Side-chain swaps in a nanobody against ComEC/Rec2

The target is the DNA internalization-related competence protein ComEC/Rec2 from Gammaproteobacteria.

Target sequence: MLSSAPLQLAAYNATQCYAGYSWEWDQVRFQFLSPPKPMFQNENNNSCVLRISTSESSILLTGDIERAAENYLVQNASENLLSDILIAPHHGSKTSSSMSFLAQVNPQLILIPADAPNRFGFPHAEVIDRYKVISAHYLITGETGAISIKLANTKIQLESYRN

Starting nanobody, numbered sequentially along the chain: QVQLVESGGGVVQPGRSLRLSCAASGFTGPIRYMGWYRQAPGKQRELVARIASLLGLTNYADSVKGRFTISRDNSKNTMYLQMNSLKPEDTAVYYCAAVIVDGSGRASDHWGQGTQVTVSS

Folding the sequences together gives this model.
């Protein structure tokens, strides 16, 4: 219905995704928080970090960022990190999801885009332990099937289905 | 001005039940969490249970899992804590708390005045 178009537009514009760019469409705010200028040396840390919000709900999309980008966000975007849903950076890899980053995002729900099973062992157990420390709930997409997120009338709706 | 008003505390015997209520008013932005904290004499305040605005997701302290249930009536902005199988260790002042996001996106903590729960024979 509504929510897929804004995400596709953000992905389409990924080459222009540096911190500070923001826009609104249909009462949804989109805000790139990373990468900075100049960019990081590590390509994973140059993933587009996009915060999508309405008056009542927010989602943080992180791609494959690792600790350097997380540290940057904690230090430079802290007022804009609070989000209801966090898409787990780097598929739940232990190189990501530092405690300082998780604390600043303070998500109610973490979605982990990982196959079950996968040969990389994602999400790593130590990352799950960090989620428990902040009392966040989490879902692994390989276990639940595809998850769609709808941004309708200021509310976020989650749907789970198998394909 | 945000106001959180607790009710339902009291003195009960071990094994009995109580239901706490917390009514919220005066907020201008969305309530991110509502929850119950408790503080026994000489101890630090600890989380008992909380309920998120997102999907009604709940968290419980290990010491109360399976005995306590948090719920929220969105139409009345009222949160409840059903406390079953009460133990003397549950004796504490219980505080309603809410995390509310303002129009600028900043979150702030708000607290009620507390209600005493005493479990004794």
């Amino acid at each position: 219905m509504l929510s897929s178009a804004p995400l596709q537009l953000a992905a389409y514009n990924a080459t222009q995704c540096y911190a500070g760019y923001s826009w609104e469409w249909d009462q949804v705010r989109f805000q790139f928080l990373s990468p900075p200028k100049p960019m990081f040396q590590n390509e994973n840390n140059n993933s587009c970090v996009l915060r999508i919000s309405t008056s009542e709900s927010s989602i943080l999309l992180t791609g494959d960022i690792e600790r350097a980008a997380e540290n940057y966000l904690v230090q430079n975007a802290s007022e804009n990190l609070l989000s209801d849903i966090l898409i787990a950076p780097h598929h739940g890899s232990k190189t990501s999801s530092s405690m300082s980053f998780l604390a600043q995002v303070n998500p109610q729900l973490i979605l982990i885009p990982a196959d079950a099973p996968n040969r990389f062992g994602f999400p790593h157990a130590e990352v799950i332990d960090r989620y428990k420390v902040i009392s966040a709930h989490y879902l692994i997409t390989g276990e639940t099937g595809a998850i769609s997120i709808k941004l309708a009338n200021t509310k976020i709706q989650l749907e789970s289905y198998r394909n | 001005q945000v106001q959180l008003v607790e009710s339902g505390g009291g003195v009960v015997q071990p094994g009995r039940s109580l239901r706490l209520s917390c009514a919220a008013s005066g907020f201008t932005g969305p309530i991110r969490y509502m929850g119950w904290y408790r503080q026994a004499p000489g101890k630090q305040r600890e989380l008992v249970a909380r309920i998120a605005s997102l999907l009604g997701l709940t968290n419980y302290a290990d010491s109360v899992k399976g005995r306590f249930t948090i719920s929220r009536d969105n139409s009345k902005n009222t949160m409840y804590l059903q406390m079953n199988s009460l133990k003397p260790e549950d004796t504490a002042v219980y505080y309603c708390a809410a995390v509310i996001v303002d129009g600028s996106g900043r979150a702030s903590d708000h607290w009620g005045q507390g209600t005493q729960v005493t479990v004794s024979s």

All structures and binding effects here are computed estimates that only experiments could confirm.

Problem: What happens when the nanobody's Arg50, in CDR2, is swapped to His?

Solution: The swap is predicted to be strongly deleterious. Arg50 hydrogen-bonds to the backbone of the target's Ser135, which the shorter histidine may not reach. The candidate cannot be placed reliably on the target, and the starting design remains the template, the best design so far.

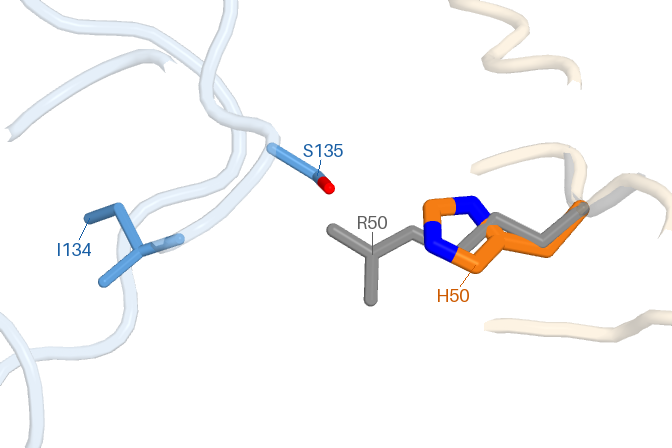
Arg50 to His, overlaid on the template's pose near target Ile134 and Ser135, with the old side chain gray, the new one orange and target residues blue. Throughout, dashed lines are the polar contacts of just the one model drawn; a bond that most other predictions lack is treated as absent in the text.

Problem: How does Arg32 to Tyr in CDR1 fare together with Leu55 to Phe in CDR2?

Solution: The pair is predicted to destabilize the complex greatly and is dropped. In the template, Arg32 forms a salt bridge with the target's Asp84, hydrogen-bonds to its backbone at Ser83 and Asn106, and rests against its Leu82 and Gln108. Leu55 touches target Leu158. With no dependable model of the candidate, the contacts cannot assign blame.

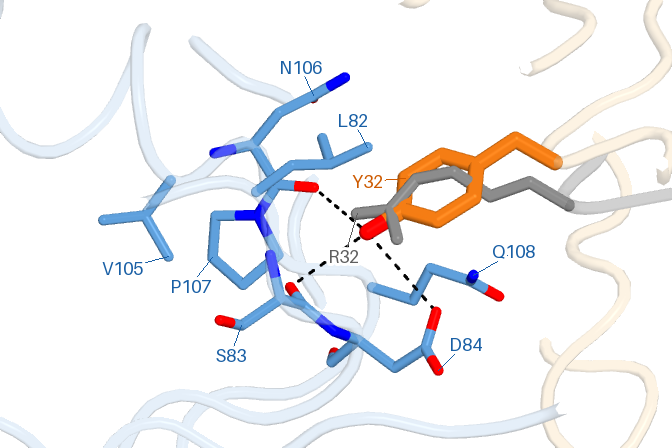
Arg32 to Tyr beside target Leu82, Asp84 and Gln108.

Problem: What about Arg32 to Ile combined with Leu57 to Tyr in CDR2?

Solution: A large loss of stability is predicted, so the template stays. Isoleucine cannot make arginine's polar side-chain bonds, while tyrosine adds bulk where Leu57 meets the target's His137. Either could matter, and the candidate's binding position is uncertain.

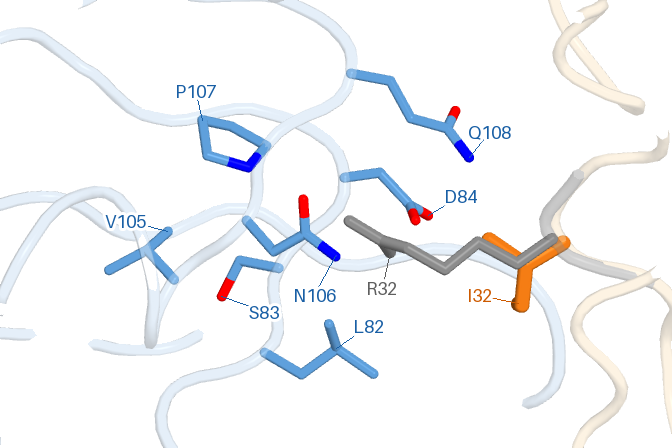
Arg32 to Ile, overlaid on the template's pose near target Ser83, Asp84 and Asn106.

Problem: What does Arg32 to Tyr do alone?

Solution: It is predicted to be neutral and is not adopted. Tyrosine gives up the salt bridge but lies against the target's Asp84 and keeps the bonds to its Ser83 and Asn106 backbone. The nanobody's Ser53 and Val101 also gain contacts with target Gln108 and Leu82, respectively. Reach and hydrogen bonding may matter more here than charge.

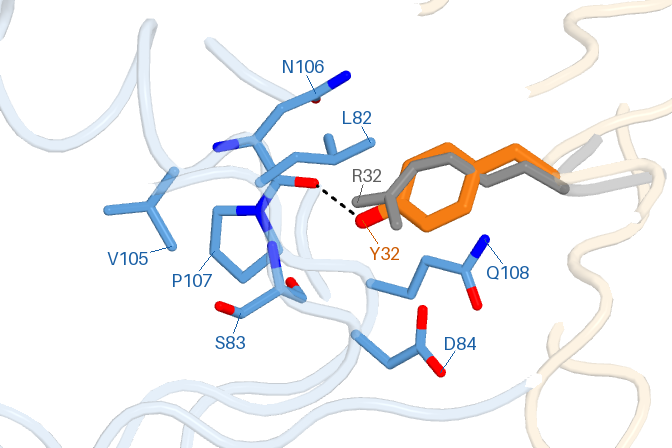
Arg32 to Tyr among target Ser83, Asp84 and Asn106.

Problem: How does the complex respond to Arg32 to Thr?

Solution: This candidate is predicted to be far less stable and is set aside. No trustworthy arrangement emerges. Threonine has a hydroxyl, as tyrosine does, but probably holds it too far from the target's backbone.

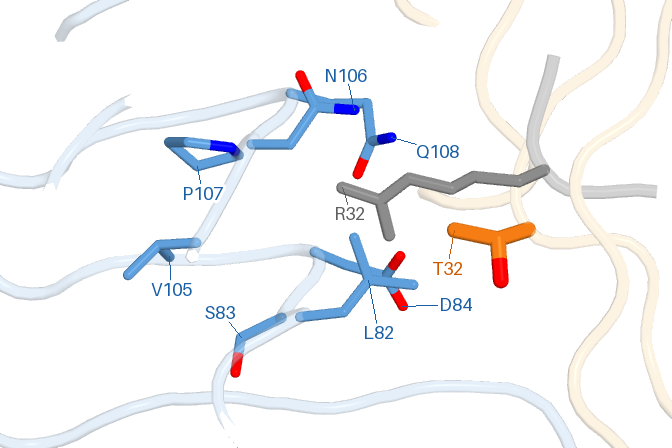
Arg32 to Thr with target Ser83, Asp84 and Asn106.

Problem: What is the effect of Pro30 to Arg in CDR1?

Solution: The swap is predicted to be beneficial and enters the template. Proline simply leans on the target's Glu56. Arginine keeps that contact and adds a salt bridge to target Asp84, while the nanobody's Ser53 gains a hydrogen bond to target Gln108. A long, positive side chain seems well suited to these acidic loops.

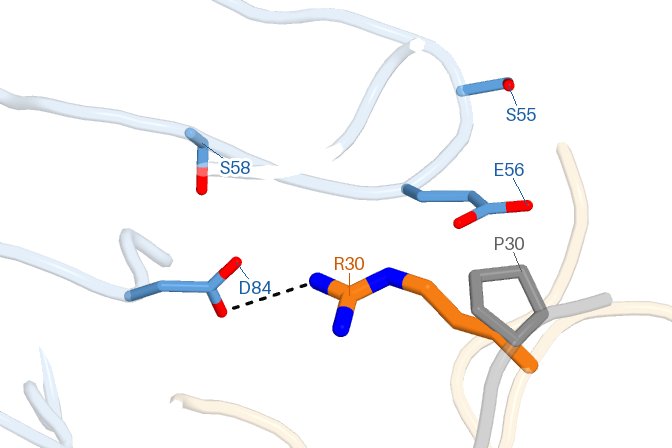
Pro30 to Arg near target Glu56 and Asp84.

Problem: What follows from Ala52 to Gly in CDR2?

Solution: Predicted stability is about the same, and alanine stays. Removing the methyl group nearly ends this residue's contact with the target's Gln108. That glutamine also loses a hydrogen bond from the nanobody's backbone at Arg32 but gains one at Ser53, which may compensate.

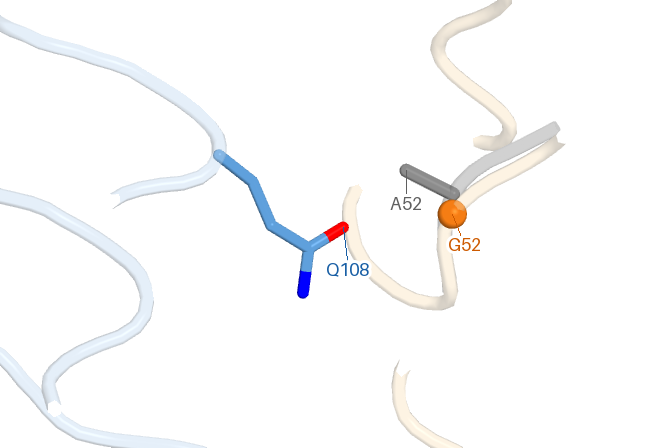
Ala52 to Gly next to target Gln108.

Problem: How does Arg32 to Val compare with the template?

Solution: Valine is predicted to be highly deleterious and is rejected. Of arginine's whole network, only the contact with the target's Leu82 survives. A short hydrocarbon offers nothing to the surrounding polar groups, which likely explains the loss.

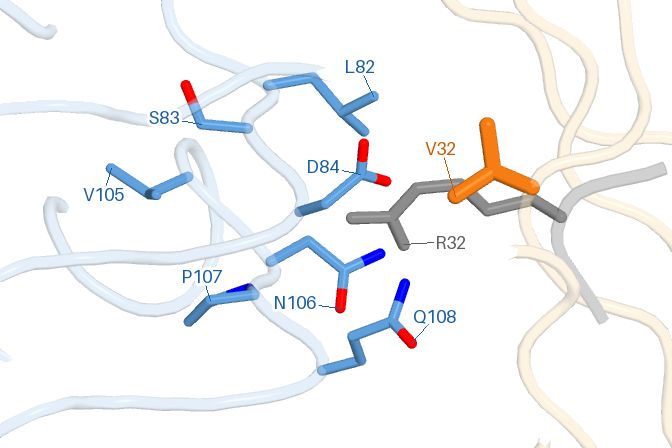
Arg32 to Val with target Leu82, Asp84 and Gln108.

Problem: What comes of Arg30 to His?

Solution: The prediction is neutral, so Arg30 is retained. Histidine loses the salt bridge to the target's Asp84 but stays against its Glu56 and hydrogen-bonds to that residue's backbone. The new bond may be enough to compensate, even though the nanobody's Ser53 and Leu54 lose theirs to target Gln108.

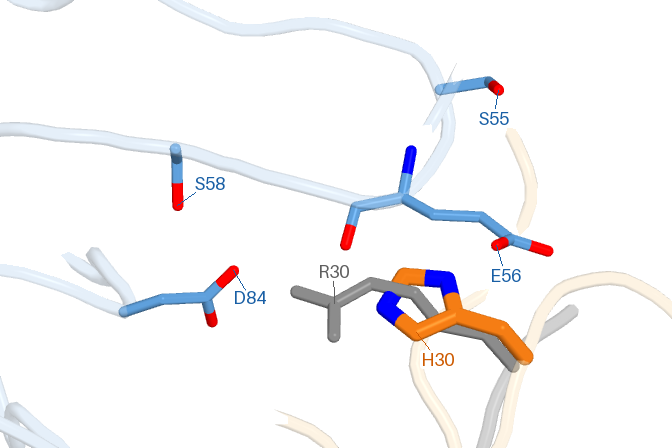
Arg30 to His beside target Glu56 and Asp84.

Problem: And what about Arg30 to Ser?

Solution: Serine is predicted to destabilize the complex sharply and is not kept. It only grazes the target's Glu56, the salt bridge is gone, and the backbone of the nanobody's Arg32 lets go of target Gln108. Proline, arginine and histidine all sit firmly against Glu56, suggesting that this contact matters.

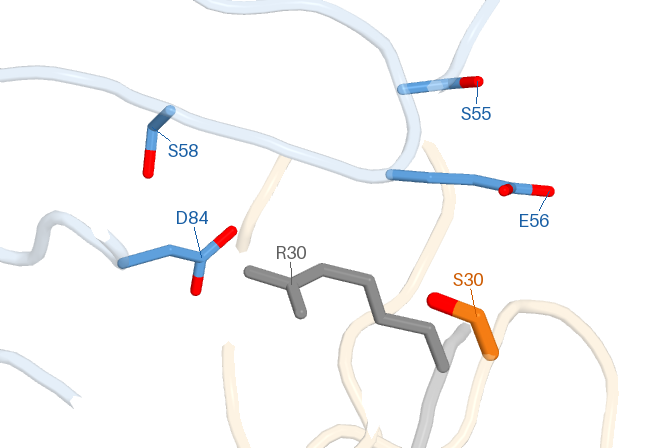
Arg30 to Ser near target Glu56 and Asp84.

Problem: What do Ser53 to Asn and Leu55 to Phe do together in CDR2?

Solution: They are predicted to stabilize the complex, and both join the template. Asn53 keeps serine's hydrogen bond to the target's Gln108, although the nanobody's Leu54 loses its backbone bond there. Where leucine touches only target Leu158, Phe55 also covers Leu109 and Ile156 on the target's strands. Fuller coverage of this hydrophobic patch is a plausible cause, but neither swap is tested alone. The contacts do not explain why Phe55 fares so poorly in the earlier pairing with Tyr32.

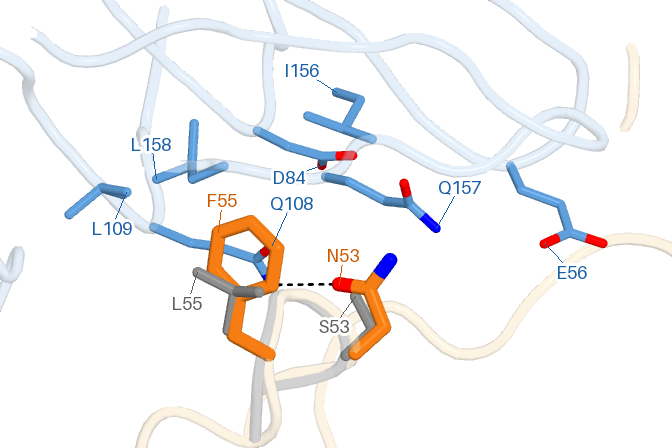
Ser53 to Asn and Leu55 to Phe with target Gln108, Leu109, Ile156 and Leu158.

Problem: How does Arg50 to Ser play out?

Solution: It is predicted to be deleterious, leaving the template unchanged. Serine makes no lasting contact in place of the bond to the target's Ser135 backbone, and the nanobody's Leu54 slips off target Leu109. As with histidine, insufficient reach is a likely reason.

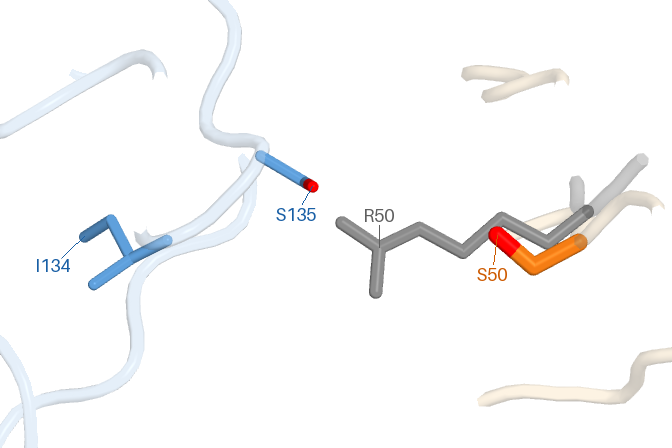
Arg50 to Ser beside target Ile134 and Ser135.

Problem: What happens with Gly105 to Thr in the nanobody's CDR3?

Solution: Little change in stability is predicted, and the swap is left out. Glycine hardly reaches the target's Leu82, whereas threonine meets its Arg51 and Asn80 and hydrogen-bonds to its Glu79 backbone. Why these extra contacts bring no gain is unclear.

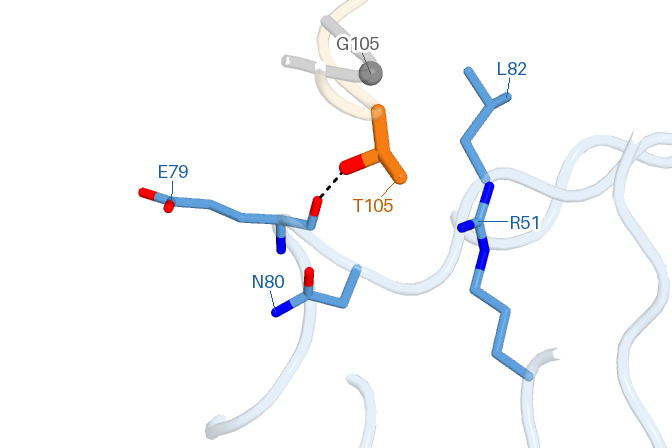
Gly105 to Thr among target Arg51, Glu79, Asn80 and Leu82.

Problem: What happens with Gly105 to Asn?

Solution: Asparagine is predicted to be beneficial, and this candidate becomes the template. Asn105 hydrogen-bonds to the target's Arg51 and to its backbone at Glu79 and Leu82. It also settles against that leucine, as does the nanobody's Val101. An amide can donate and accept hydrogen bonds through separate atoms, which may fit this site better than threonine's hydroxyl.

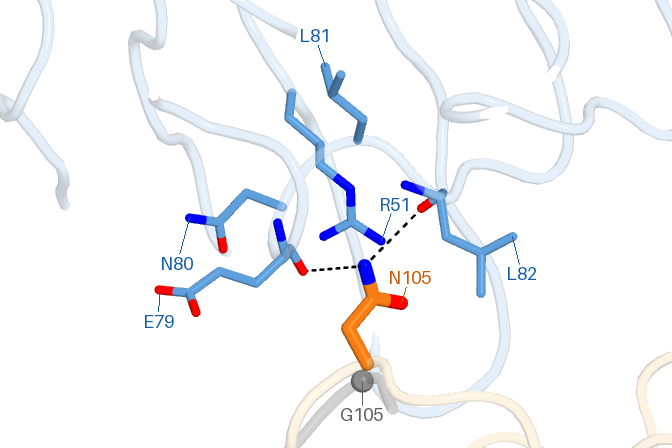
Gly105 to Asn among target Arg51, Glu79 and Leu82.

Problem: Where does Arg32 to Glu leave the complex?

Solution: It is predicted to be severely destabilized, so arginine stays. Glutamate hydrogen-bonds to the target's Gln108 but puts a negative charge beside its Asp84, probably turning attraction into repulsion. The nanobody's Arg30 also loses its salt bridge, and its Asn53 and Asn105 lose hydrogen bonds. New bonds from its Arg30, Leu54 and Asn59 apparently cannot make up the difference.

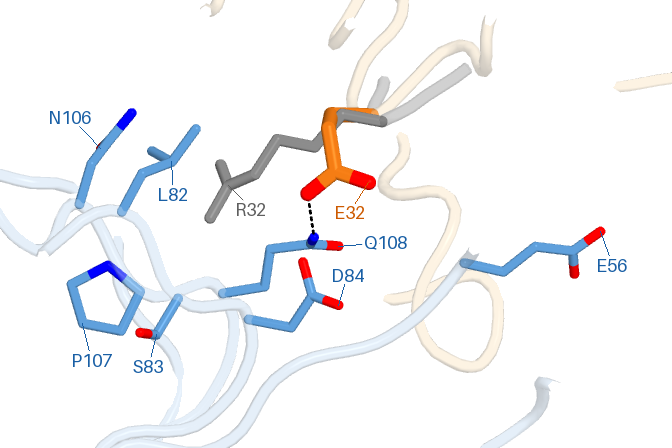
Arg32 to Glu near target Asp84 and Gln108.

Problem: What is the result of Tyr33 to Phe in CDR1?

Solution: The swap is predicted to destabilize the complex and is discarded. Tyr33 rests on the target's Gln108, but phenylalanine holds no steady contact. That glutamine also trades its bond to the nanobody's Asn53 for one to the Leu54 backbone. Tyrosine's hydroxyl may supply the reach that helps position it.

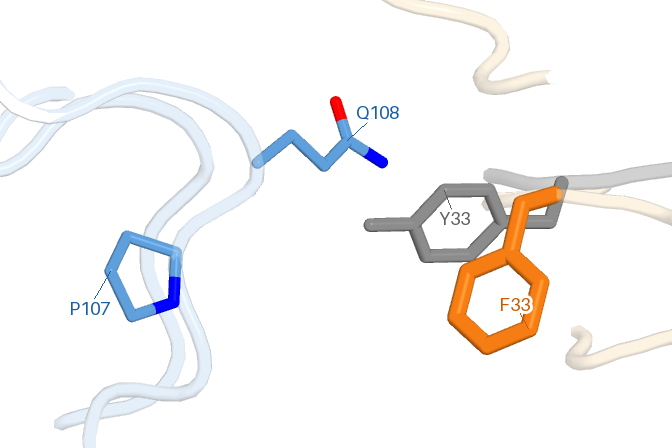
Tyr33 to Phe beside target Pro107 and Gln108.

Problem: How does Tyr33 to Lys fare?

Solution: Lysine is predicted to be deleterious, and tyrosine remains. The new side chain merely brushes the target's Asn106 and Gln108. The nanobody's Arg50, Asn53 and Leu54 also lose contacts with target Ser135, Gln108 and Leu109, respectively, hinting that Tyr33 helps hold CDR2 in place.

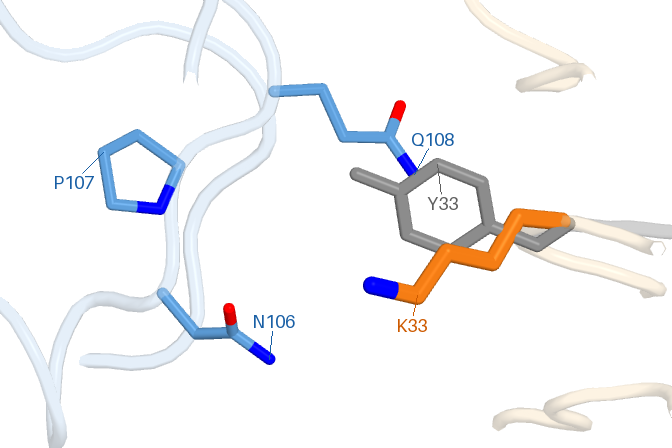
Tyr33 to Lys near target Asn106, Pro107 and Gln108.

The best design overall carries Pro30 to Arg, Ser53 to Asn, Leu55 to Phe and Gly105 to Asn. It is predicted to form a far more stable complex than the starting nanobody, and its interface is modelled with confidence.

Final sequence: QVQLVESGGGVVQPGRSLRLSCAASGFTGRIRYMGWYRQAPGKQRELVARIANLFGLTNYADSVKGRFTISRDNSKNTMYLQMNSLKPEDTAVYYCAAVIVDGSNRASDHWGQGTQVTVSS

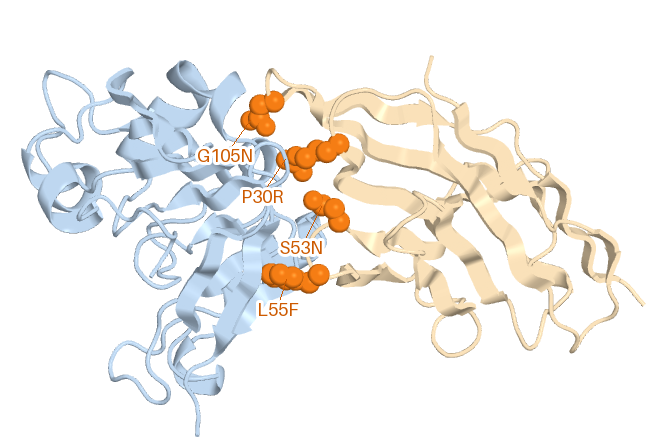
The final complex, with the target pale blue, the nanobody pale orange and the side chains that differ from the start as orange spheres.

The predictions favor a binder that engages the target's polar loops around Asp84 and Gln108. Nanobody position 32 needs a long hydrogen-bond donor: arginine, or tyrosine in the setting where it is tried alone. Position 30 does best with arginine or histidine against target Glu56, position 33 with tyrosine against target Gln108, and position 50 with arginine reaching the target's Ser135 backbone. Around these, the models favor Asn53 together with Phe55, which joins Leu54 on the target's hydrophobic strands, and Asn105 bonding to the target's Arg51 and nearby backbone.

They argue against short, branched or acidic side chains at nanobody position 32, Tyr32 paired with Phe55, serine at 30, histidine or serine at 50, and phenylalanine or lysine at 33. Added contacts do not always improve predicted binding, and this target appears to prefer side chains whose length and chemistry both match the groups they face.